User: The target is a putative cytoplasmic protein from Gammaproteobacteria, and the binder is a nanobody.

Target sequence: MSSGCGFPGAPASPALTPGCYGCTAPPGVADNVITEVFMQYSNQQRARVIHVEESDRLSFLPYLFGDDFMIAEMQVYALASKMITGYEGGFWHFIRLPDGGGYMMPDCGPVHLVNSENWFDRTVSADAAGIILTSLAINRRLWAHHDCDNAALTHLFRKRDAQLWSHIEFHPECNEIYAALD

Starting nanobody: QVQLQESGGGLVQAGGSLRLSCAASGRAKGLRYMGWFRQAPGKEREFVAAIDRRDGGTYDADSVKGRFAISRDNAKNTVYLQMNSLKPEDTAVYYCAARYGKFPDFTAESFQYWGQGTQVTVSS

The two are predicted to dock like this:
């Protein structure tokens, strides 16, 4: 895991896009940017993530999802196909949370995400979309493992669910994520 | 983050009633469940009751079913535990707890936020 220990610092060019590292801009750029810059700085200290490097990709999903990793990965892609307007596949980043767990994130710009079950219909960052889709997949697999009396996988997915929710709490798009997962 | 404040504990005779309250403050908007655990001296913390903050569904431990009722006031971010027909074995510290996530598995490990606890003592 040594190659994956590097954390992309706050962007050298503070991103104007919301994301896991916050949304920052020079003062005076937009009405809400100054307040968000201050909040993003605080949240960056609490919401740091580790991008999984190429050499660690084969081990990450088994770490995240245990023996269920192939099915859980397929669920994330199935949810992406269902919920992202115009989804055509592509590369996915794997994101490790420092306090444990992680998520998958599509390599794209902002996406139009629709959850017809709760009428969520908004454009979010790729990072927020990845968190939403991973959280939904974790929940689906958690129910499956519980219903099959698989105690080990139920425990693992309960833990991954809690770890991801702790990250969501401090995410700059937390309100959109809450709405999508409601 | 989220802070939970219990109130309403105390000393009561067997057969009596108490009503516990728990107010959530801070960023409570994303929380899905709020509820109560209890811990008697020398025992593990056990689930008592929870309420789904979105749809109002309730979940009770078998040991309190029919005697305790959980309810909510979402405008105040507050939940209540009405405890009736109290028994000496209900004596414990009662903890308010809150969590994210839809999965209704009410283990202590699944809850992210905890109150400081309030003592309930049921005398014979």
């Amino acid at each position: 895991m040594s190659s994956g220990c590097g954390f992309p610092g706050a962007p050298a060019s503070p991103a104007l896009t919301p994301g896991c590292y916050g949304c920052t801009a020079p003062p005076g750029v937009a009405d809400n940017v100054i307040t968000e810059v201050f909040m993003q700085y605080s949240n960056q200290q609490r919401a740091r993530v580790i991008h999984v490097e190429e050499s660690d990709r084969l081990s990450f999903l088994p770490y995240l999802f245990g023996d269920d990793f192939m099915i859980a990965e397929m669920q994330v892609y199935a949810l992406a196909s269902k919920m992202i307007t115009g989804y055509e596949g592509g590369f996915w980043h794997f994101i490790r949370l420092p306090d444990g767990g992680g998520y998958m994130m599509p390599d794209c710009g902002p996406v139009h995400l629709v959850n017809s079950e709760n009428w969520f219909d908004r454009t979010v960052s790729a990072d927020a979309a990845g968190i939403i889709l991973t959280s939904l997949a974790i929940n689906r697999r958690l129910w499956a493992h519980h219903d099959c009396d698989n105690a080990a996988l139920t425990h693992l997915f309960r833990k991954r669910d809690a770890q991801l929710w702790s990250h969501i709490e401090f995410h700059p798009e937390c309100n959109e994520i809450y709405a999508a997962l409601d | 983050q989220v802070q939970l404040q219990e109130s309403g504990g105390g000393l009561v005779q067997a057969g009596g009633s108490l009503r516990l309250s728990c107010a959530a403050s801070g960023r409570a908007k994303g929380l899905r469940y709020m509820g109560w655990f209890r811990q008697a001296p020398g025992k593990e913390r056990e689930f008592v009751a929870a309420i789904d903050r979105r749809d109002g569904g309730t979940y009770d431990a078998d040991s309190v079913k029919g005697r305790f009722a959980i309810s909510r006031d979402n405008a105040k971010n507050t939940v209540y535990l009405q405890m009736n027909s109290l028994k000496p074995e209900d004596t414990a510290v009662y903890y308010c707890a809150a969590r994210y996530g839809k999965f209704p598995d009410f283990t202590a490990e699944s809850f992210q936020y905890w109150g400081q606890g309030t003592q309930v003592t049921v005398s014979s």

Where do they meet?

Model: The site is mostly helical, mixing the target's nonpolar and aromatic L142, W143, W165 and Y178 with its charged R158, D161, E169 and D182. The nanobody reaches it mainly through the CDR3 loop. All structures and binding effects described here come from computation rather than measurement. Numbering runs sequentially along each chain, not by an antibody scheme.

User: What do G30→Y, T107→A and E109→Y do to the nanobody?

Model: G30 in CDR1 grazes target Y178. In CDR3, T107 grazes target R158, and E109 has no steady partner. The mutant is predicted to improve binding and becomes the working design. The pose shifts, with Y30 lying against target Y178, A179 and D182, and Y109 against target K159 and A162, while A107 stays peripheral. The added aromatic surface probably helps, though no single mutation can take the credit.

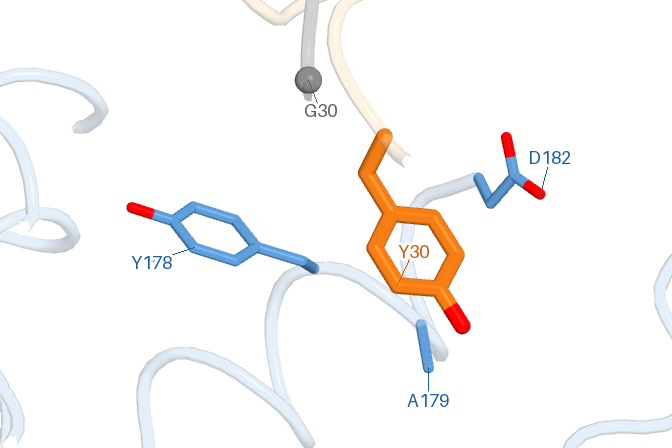
G30→Y is shown with target Y178, A179 and D182, with the old side chain gray, the new one orange and target residues blue. Dashes in these pictures mark polar contacts in a single prediction; the text counts only contacts that most of the models share.

User: What about R54→E, K102→R and S110→V?

Model: R54 in CDR2 forms a salt bridge with target D182. In CDR3, K102 hydrogen-bonds to that residue's backbone, and S110 brushes target A162. The combination is predicted to be neutral and is not kept. E54 has no stable contact, R102 bonds to target W143, L181 and D182, and V110 rests on target A162. These gains may offset the lost salt bridge.

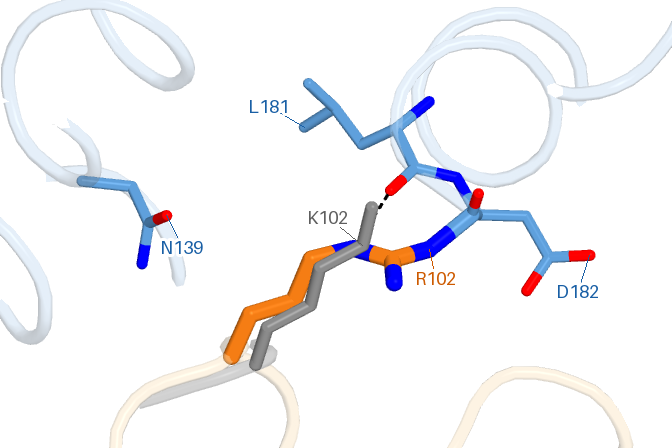
K102→R is shown with target N139, L181 and D182.

User: And G101→N with Q112→L?

Model: Both CDR3 residues lightly touch target W165, and Q112 also skims target E169. The mutant comes out behind in the prediction. L112 settles against target W165 and S166, and N101 hydrogen-bonds to target D161, but the pose shifts and binder R99 loses its salt bridge to D161. That exchange may be a poor one.

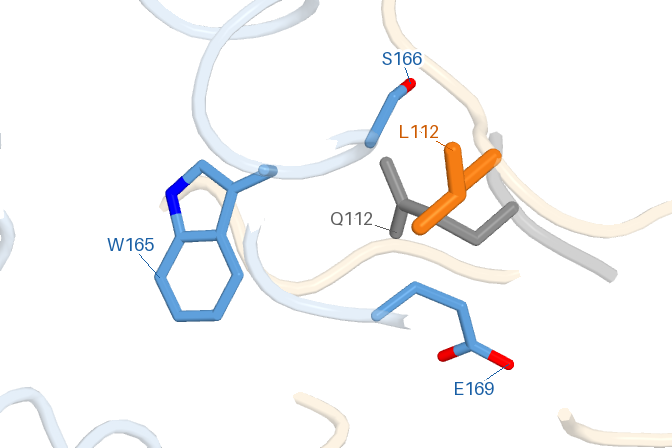
Q112→L is shown with target W165, S166 and E169.

User: How do Y30→R, G101→S and Y109→F fare?

Model: Y30 covers target Y178, A179 and D182, G101 grazes target W165, and Y109 meets target K159 and A162. The predicted effect is strongly negative. R30 keeps its neighbors and adds a salt bridge to target D182, while F109 retains only target A162. Like asparagine, S101 bonds to target D161 as binder R99 loses it. This suggests that position 101 is best left as glycine, although neither mutant isolates it.

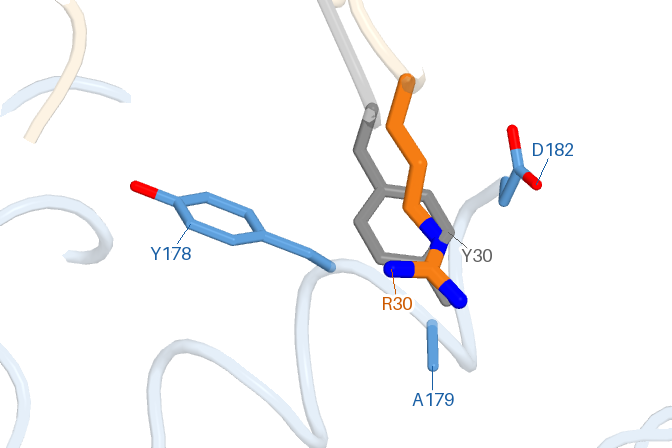
Y30→R is shown with target Y178, A179 and D182.

User: What does R54→Y do alone?

Model: R54 pairs with the charge of target D182. The mutant comes out level in the prediction, so the working design stays. In a shifted pose, Y54 leans on the same aspartate and hydrogen-bonds to it, apparently a fair substitute for the salt bridge.

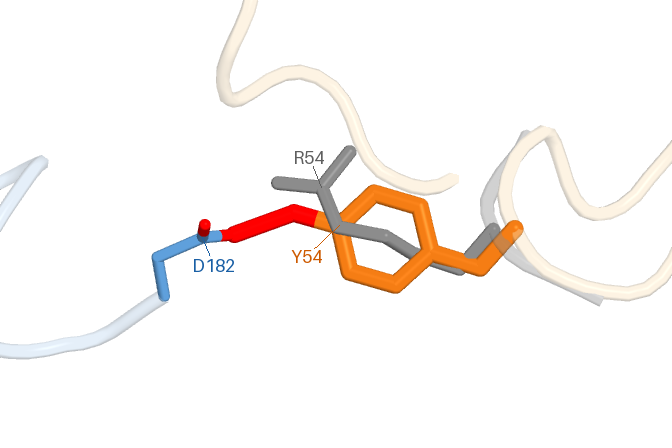
R54→Y is shown with target D182.

User: What happens with Y30→M, K102→Q and Q112→N?

Model: Y30 spans target Y178, A179 and D182, K102 bonds to the backbone of target D182, and Q112 skims target W165 and E169. The mutations are predicted to impair binding greatly. M30 holds only target Y178, Q102 bonds to the backbone of target L181, and N112 makes only glancing contacts. Reduced packing and the loss of a positive charge near the target's acidic end may both contribute.

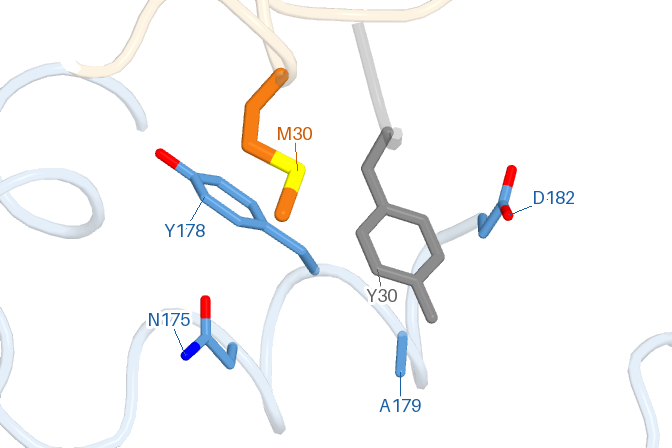
Y30→M is shown with target N175, Y178, A179 and D182.

User: And F103→L?

Model: F103 in CDR3 nestles among target L142, W143, H146 and R158. The mutation is predicted to be deleterious. L103 only brushes target W143 and R158, the pose moves, and binder R54 loses its salt bridge. Leucine is hydrophobic too, but probably lacks the reach and flat face of the ring.

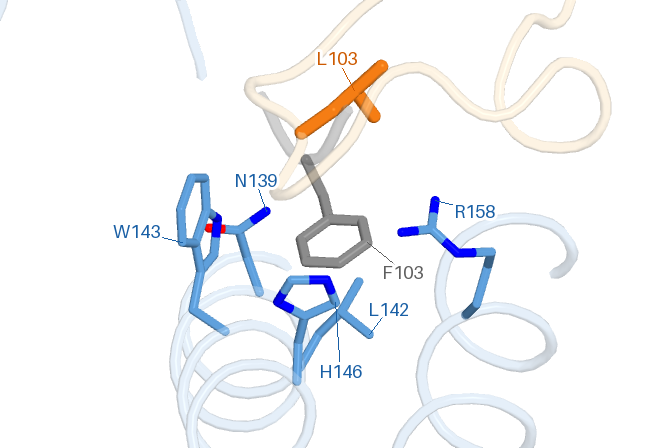
F103→L is shown with target N139, L142, W143, H146 and R158.

User: What if F103→L comes with Y30→K and K102→N?

Model: F103 occupies the patch around target L142, while Y30 and K102 hold the region around target D182. This mutant falls far behind in the prediction. It has no reliable modelled pose, so its contacts are unknown, but disturbing both regions at once plausibly leaves too little anchorage.

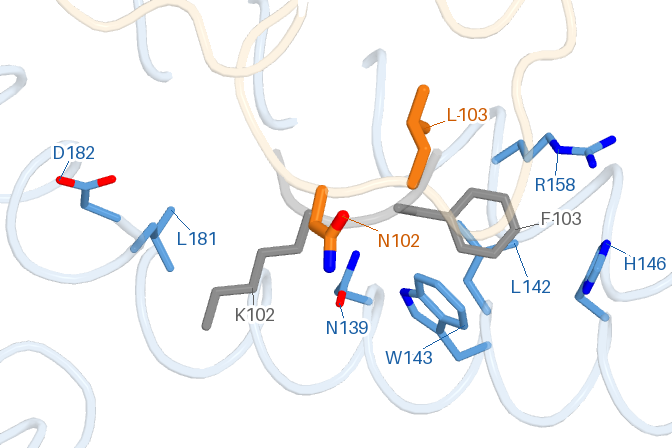
F103→L and K102→N are shown with target N139, L142, W143, H146, R158, L181 and D182.

User: How about P104→R?

Model: P104 in CDR3 sits against target W143. The mutation is predicted to be strongly deleterious. R104 still meets that tryptophan, but the pose shifts and binder Y109 loses its packing against target K159 and A162. Proline restricts the backbone, so it may hold the loop in a shape that suits the site.

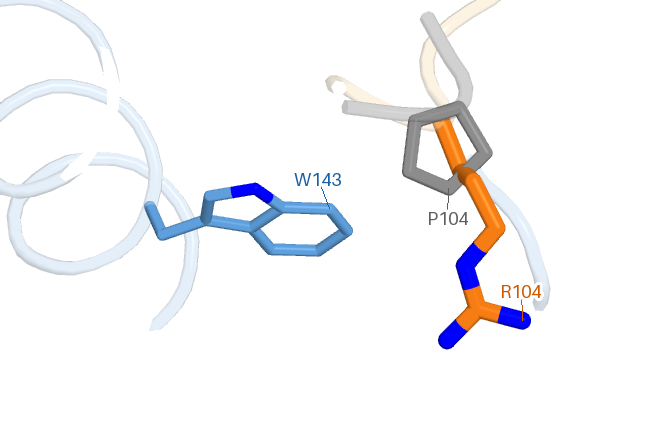
P104→R is shown with target W143, with the old binder laid onto the new pose.

User: What comes of R27→F and D105→R?

Model: R27 in CDR1 lightly touches target C23, C174 and N175, and D105 in CDR3 forms a salt bridge with target R158. The predicted effect is large and negative. In a changed pose, F27 meets target F170, and R105 turns to target W143 and D147. Binder Y30 and F103 each lose some of their former partners. Reversing the charge beside target R158 may push the nanobody out of place, though either mutation could be responsible.

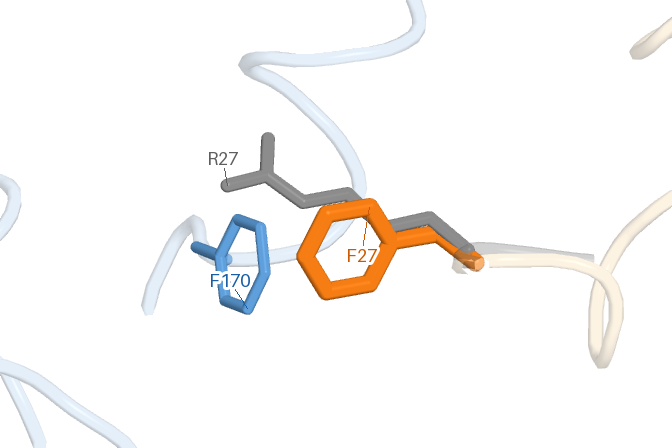
R27→F is shown with target F170, with the old binder laid onto the new pose.

User: What about Y100→G, D105→E and Y109→I?

Model: Y100 in CDR3 lies against target W165 and Y178, D105 pairs with target R158, and Y109 meets target K159 and A162. The set is predicted to impair binding severely, and no dependable pose emerges. Glycine leaves no side chain to cover the target's aromatic rings, which is one possible cause.

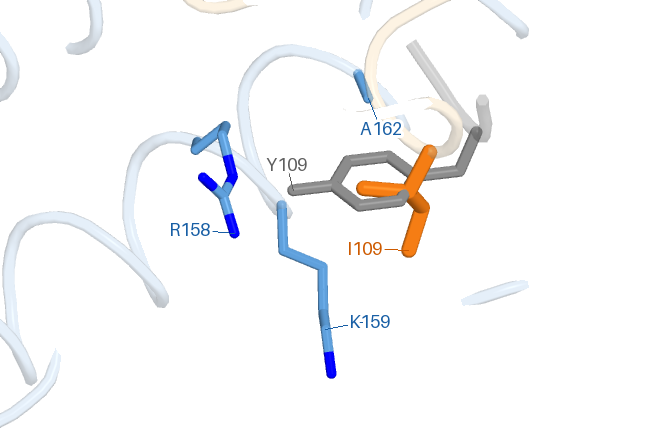
Y109→I is shown with target R158, K159 and A162.

User: And Y100→R by itself?

Model: This replaces the same ring against target W165 and Y178. The mutation is predicted to be beneficial and joins the working design. R100 keeps both partners, and framework residue Q1 gains a hydrogen bond to the backbone of target E169. Arginine's flat, charged tip can make cation–π interactions with aromatic rings, which may explain the advantage.

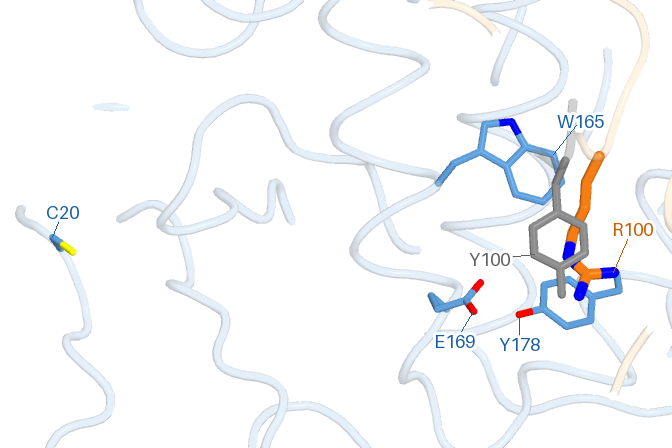
Y100→R is shown with target C20, W165, E169 and Y178.

User: How do R54→Y, G101→D and Q112→D compare with that?

Model: R54 pairs with target D182, while G101 and Q112 graze target W165. The mutant comes out far behind in the prediction and cannot be placed with confidence. R54→Y alone is predicted to be neutral in the earlier background, so suspicion falls on the aspartates, which may be repelled by target D161 and E169.

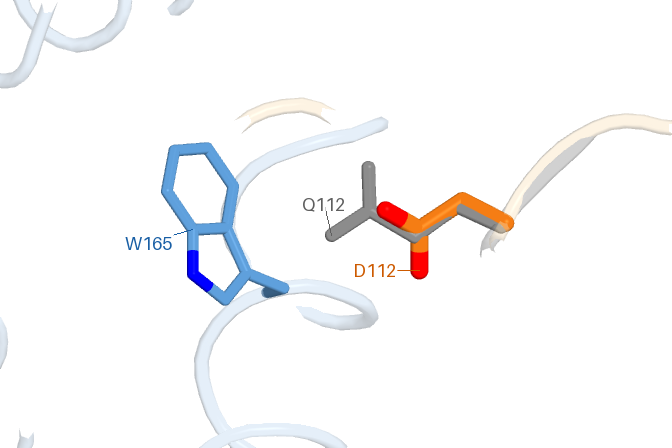
Q112→D is shown with target W165, with the mutant laid onto the earlier design's pose.

User: What do Y30→L, Y109→S and Y113→V do?

Model: Y30 covers target Y178, A179 and D182, and Y109 now hydrogen-bonds to target R158. Y113 in CDR3 rests on target E169 and bonds to it. The combination is predicted to be highly deleterious, with no trustworthy pose. The smaller side chains probably cannot replace tyrosine's broad ring and far-reaching hydroxyl, although their separate costs are unknown.

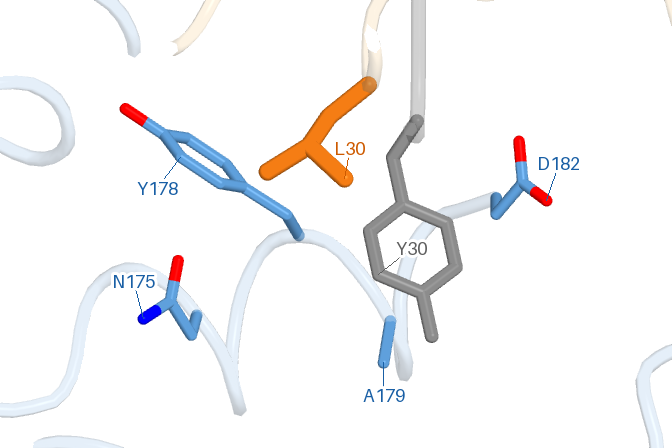
Y30→L is shown with target N175, Y178, A179 and D182, with the mutant laid onto the earlier design's pose.

User: What about R54→K with F103→Y?

Model: R54 makes its salt bridge to target D182, and in this working design F103 lies against target L142 and R158. The mutant comes out ahead in the prediction, and both mutations are carried forward. K54 only brushes target E117, N118 and D182, while Y103 keeps a ring against target L142. These contacts do not explain the gain, and neither mutation is tested alone.

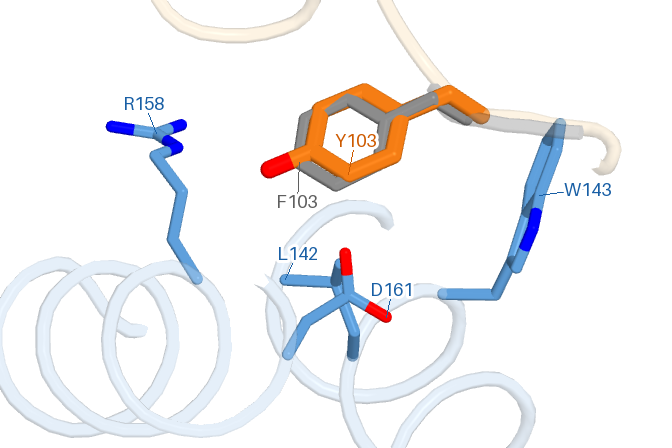
F103→Y is shown with target L142, W143, R158 and D161.

User: And Y109→R with Y113→R?

Model: Y109 presses against target R158 and Y113 against target E169, each also hydrogen-bonding to its partner. The predicted effect is strongly negative, and the modelled pose is unreliable. R113 could in principle pair with the glutamate, but R109 would face a like charge, and losing the rings may also be costly.

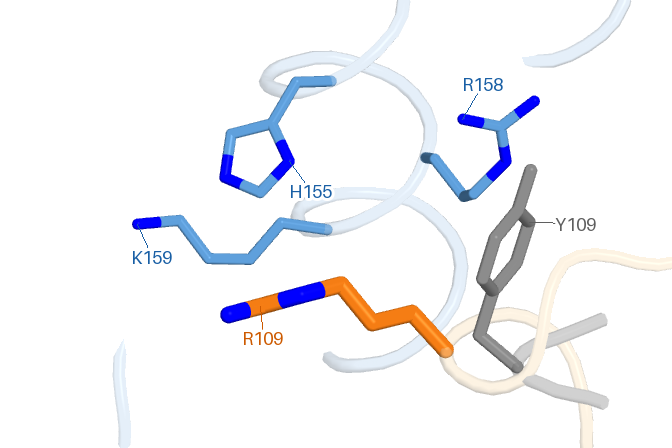
Y109→R is shown with target H155, R158 and K159.

User: Which design is best overall?

Model: The working design with G30→Y, R54→K, Y100→R, F103→Y, T107→A and E109→Y comes out far ahead of the start in the prediction, with a confidently modelled interface.

Its sequence is: QVQLQESGGGLVQAGGSLRLSCAASGRAKYLRYMGWFRQAPGKEREFVAAIDRKDGGTYDADSVKGRFAISRDNAKNTVYLQMNSLKPEDTAVYYCAARRGKYPDFAAYSFQYWGQGTQVTVSS

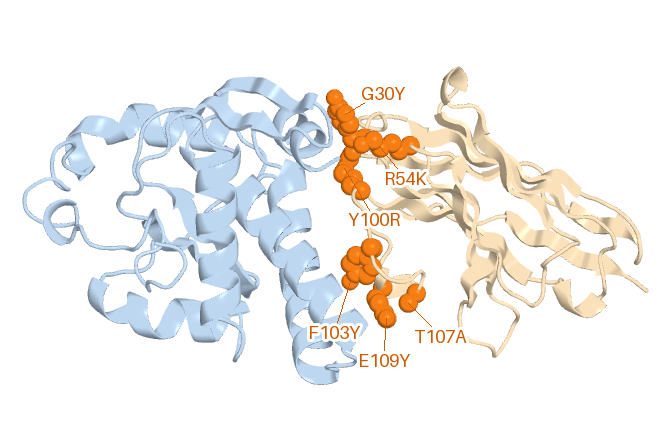
The whole final complex is shown with the target pale blue, the binder pale orange and the side chains that differ from the start as orange spheres.

User: What does this target want from a binder?

Model: The predictions favor broad, flat side chains against its helices. On the binder, that means tyrosine at 30 over target Y178, A179 and D182, at 109 against target R158, and at 113 against target E169, although that evidence comes from combined mutations. Single mutations support arginine over tyrosine at 100 against target W165 and Y178, a ring over leucine at 103 beside target L142, and proline over arginine at 104, which in the final model meets target L142, W143 and H146.

Polar links complete the modelled interface, joining binder R99 to target D161, binder R27 to target N175, and the backbone of binder K102 to target N139. Position 54 appears tolerant, and its salt bridge dispensable.

The predictions disfavor mutants that strip away the tyrosines, remove the side chain at 100, or put a polar side chain at 101, where it may compete with binder R99. They also suggest avoiding positive charge beside target R158 and negative charge near target D161 and E169. A new hydrogen bond or salt bridge is no guarantee of better predicted binding when existing contacts are lost along the way.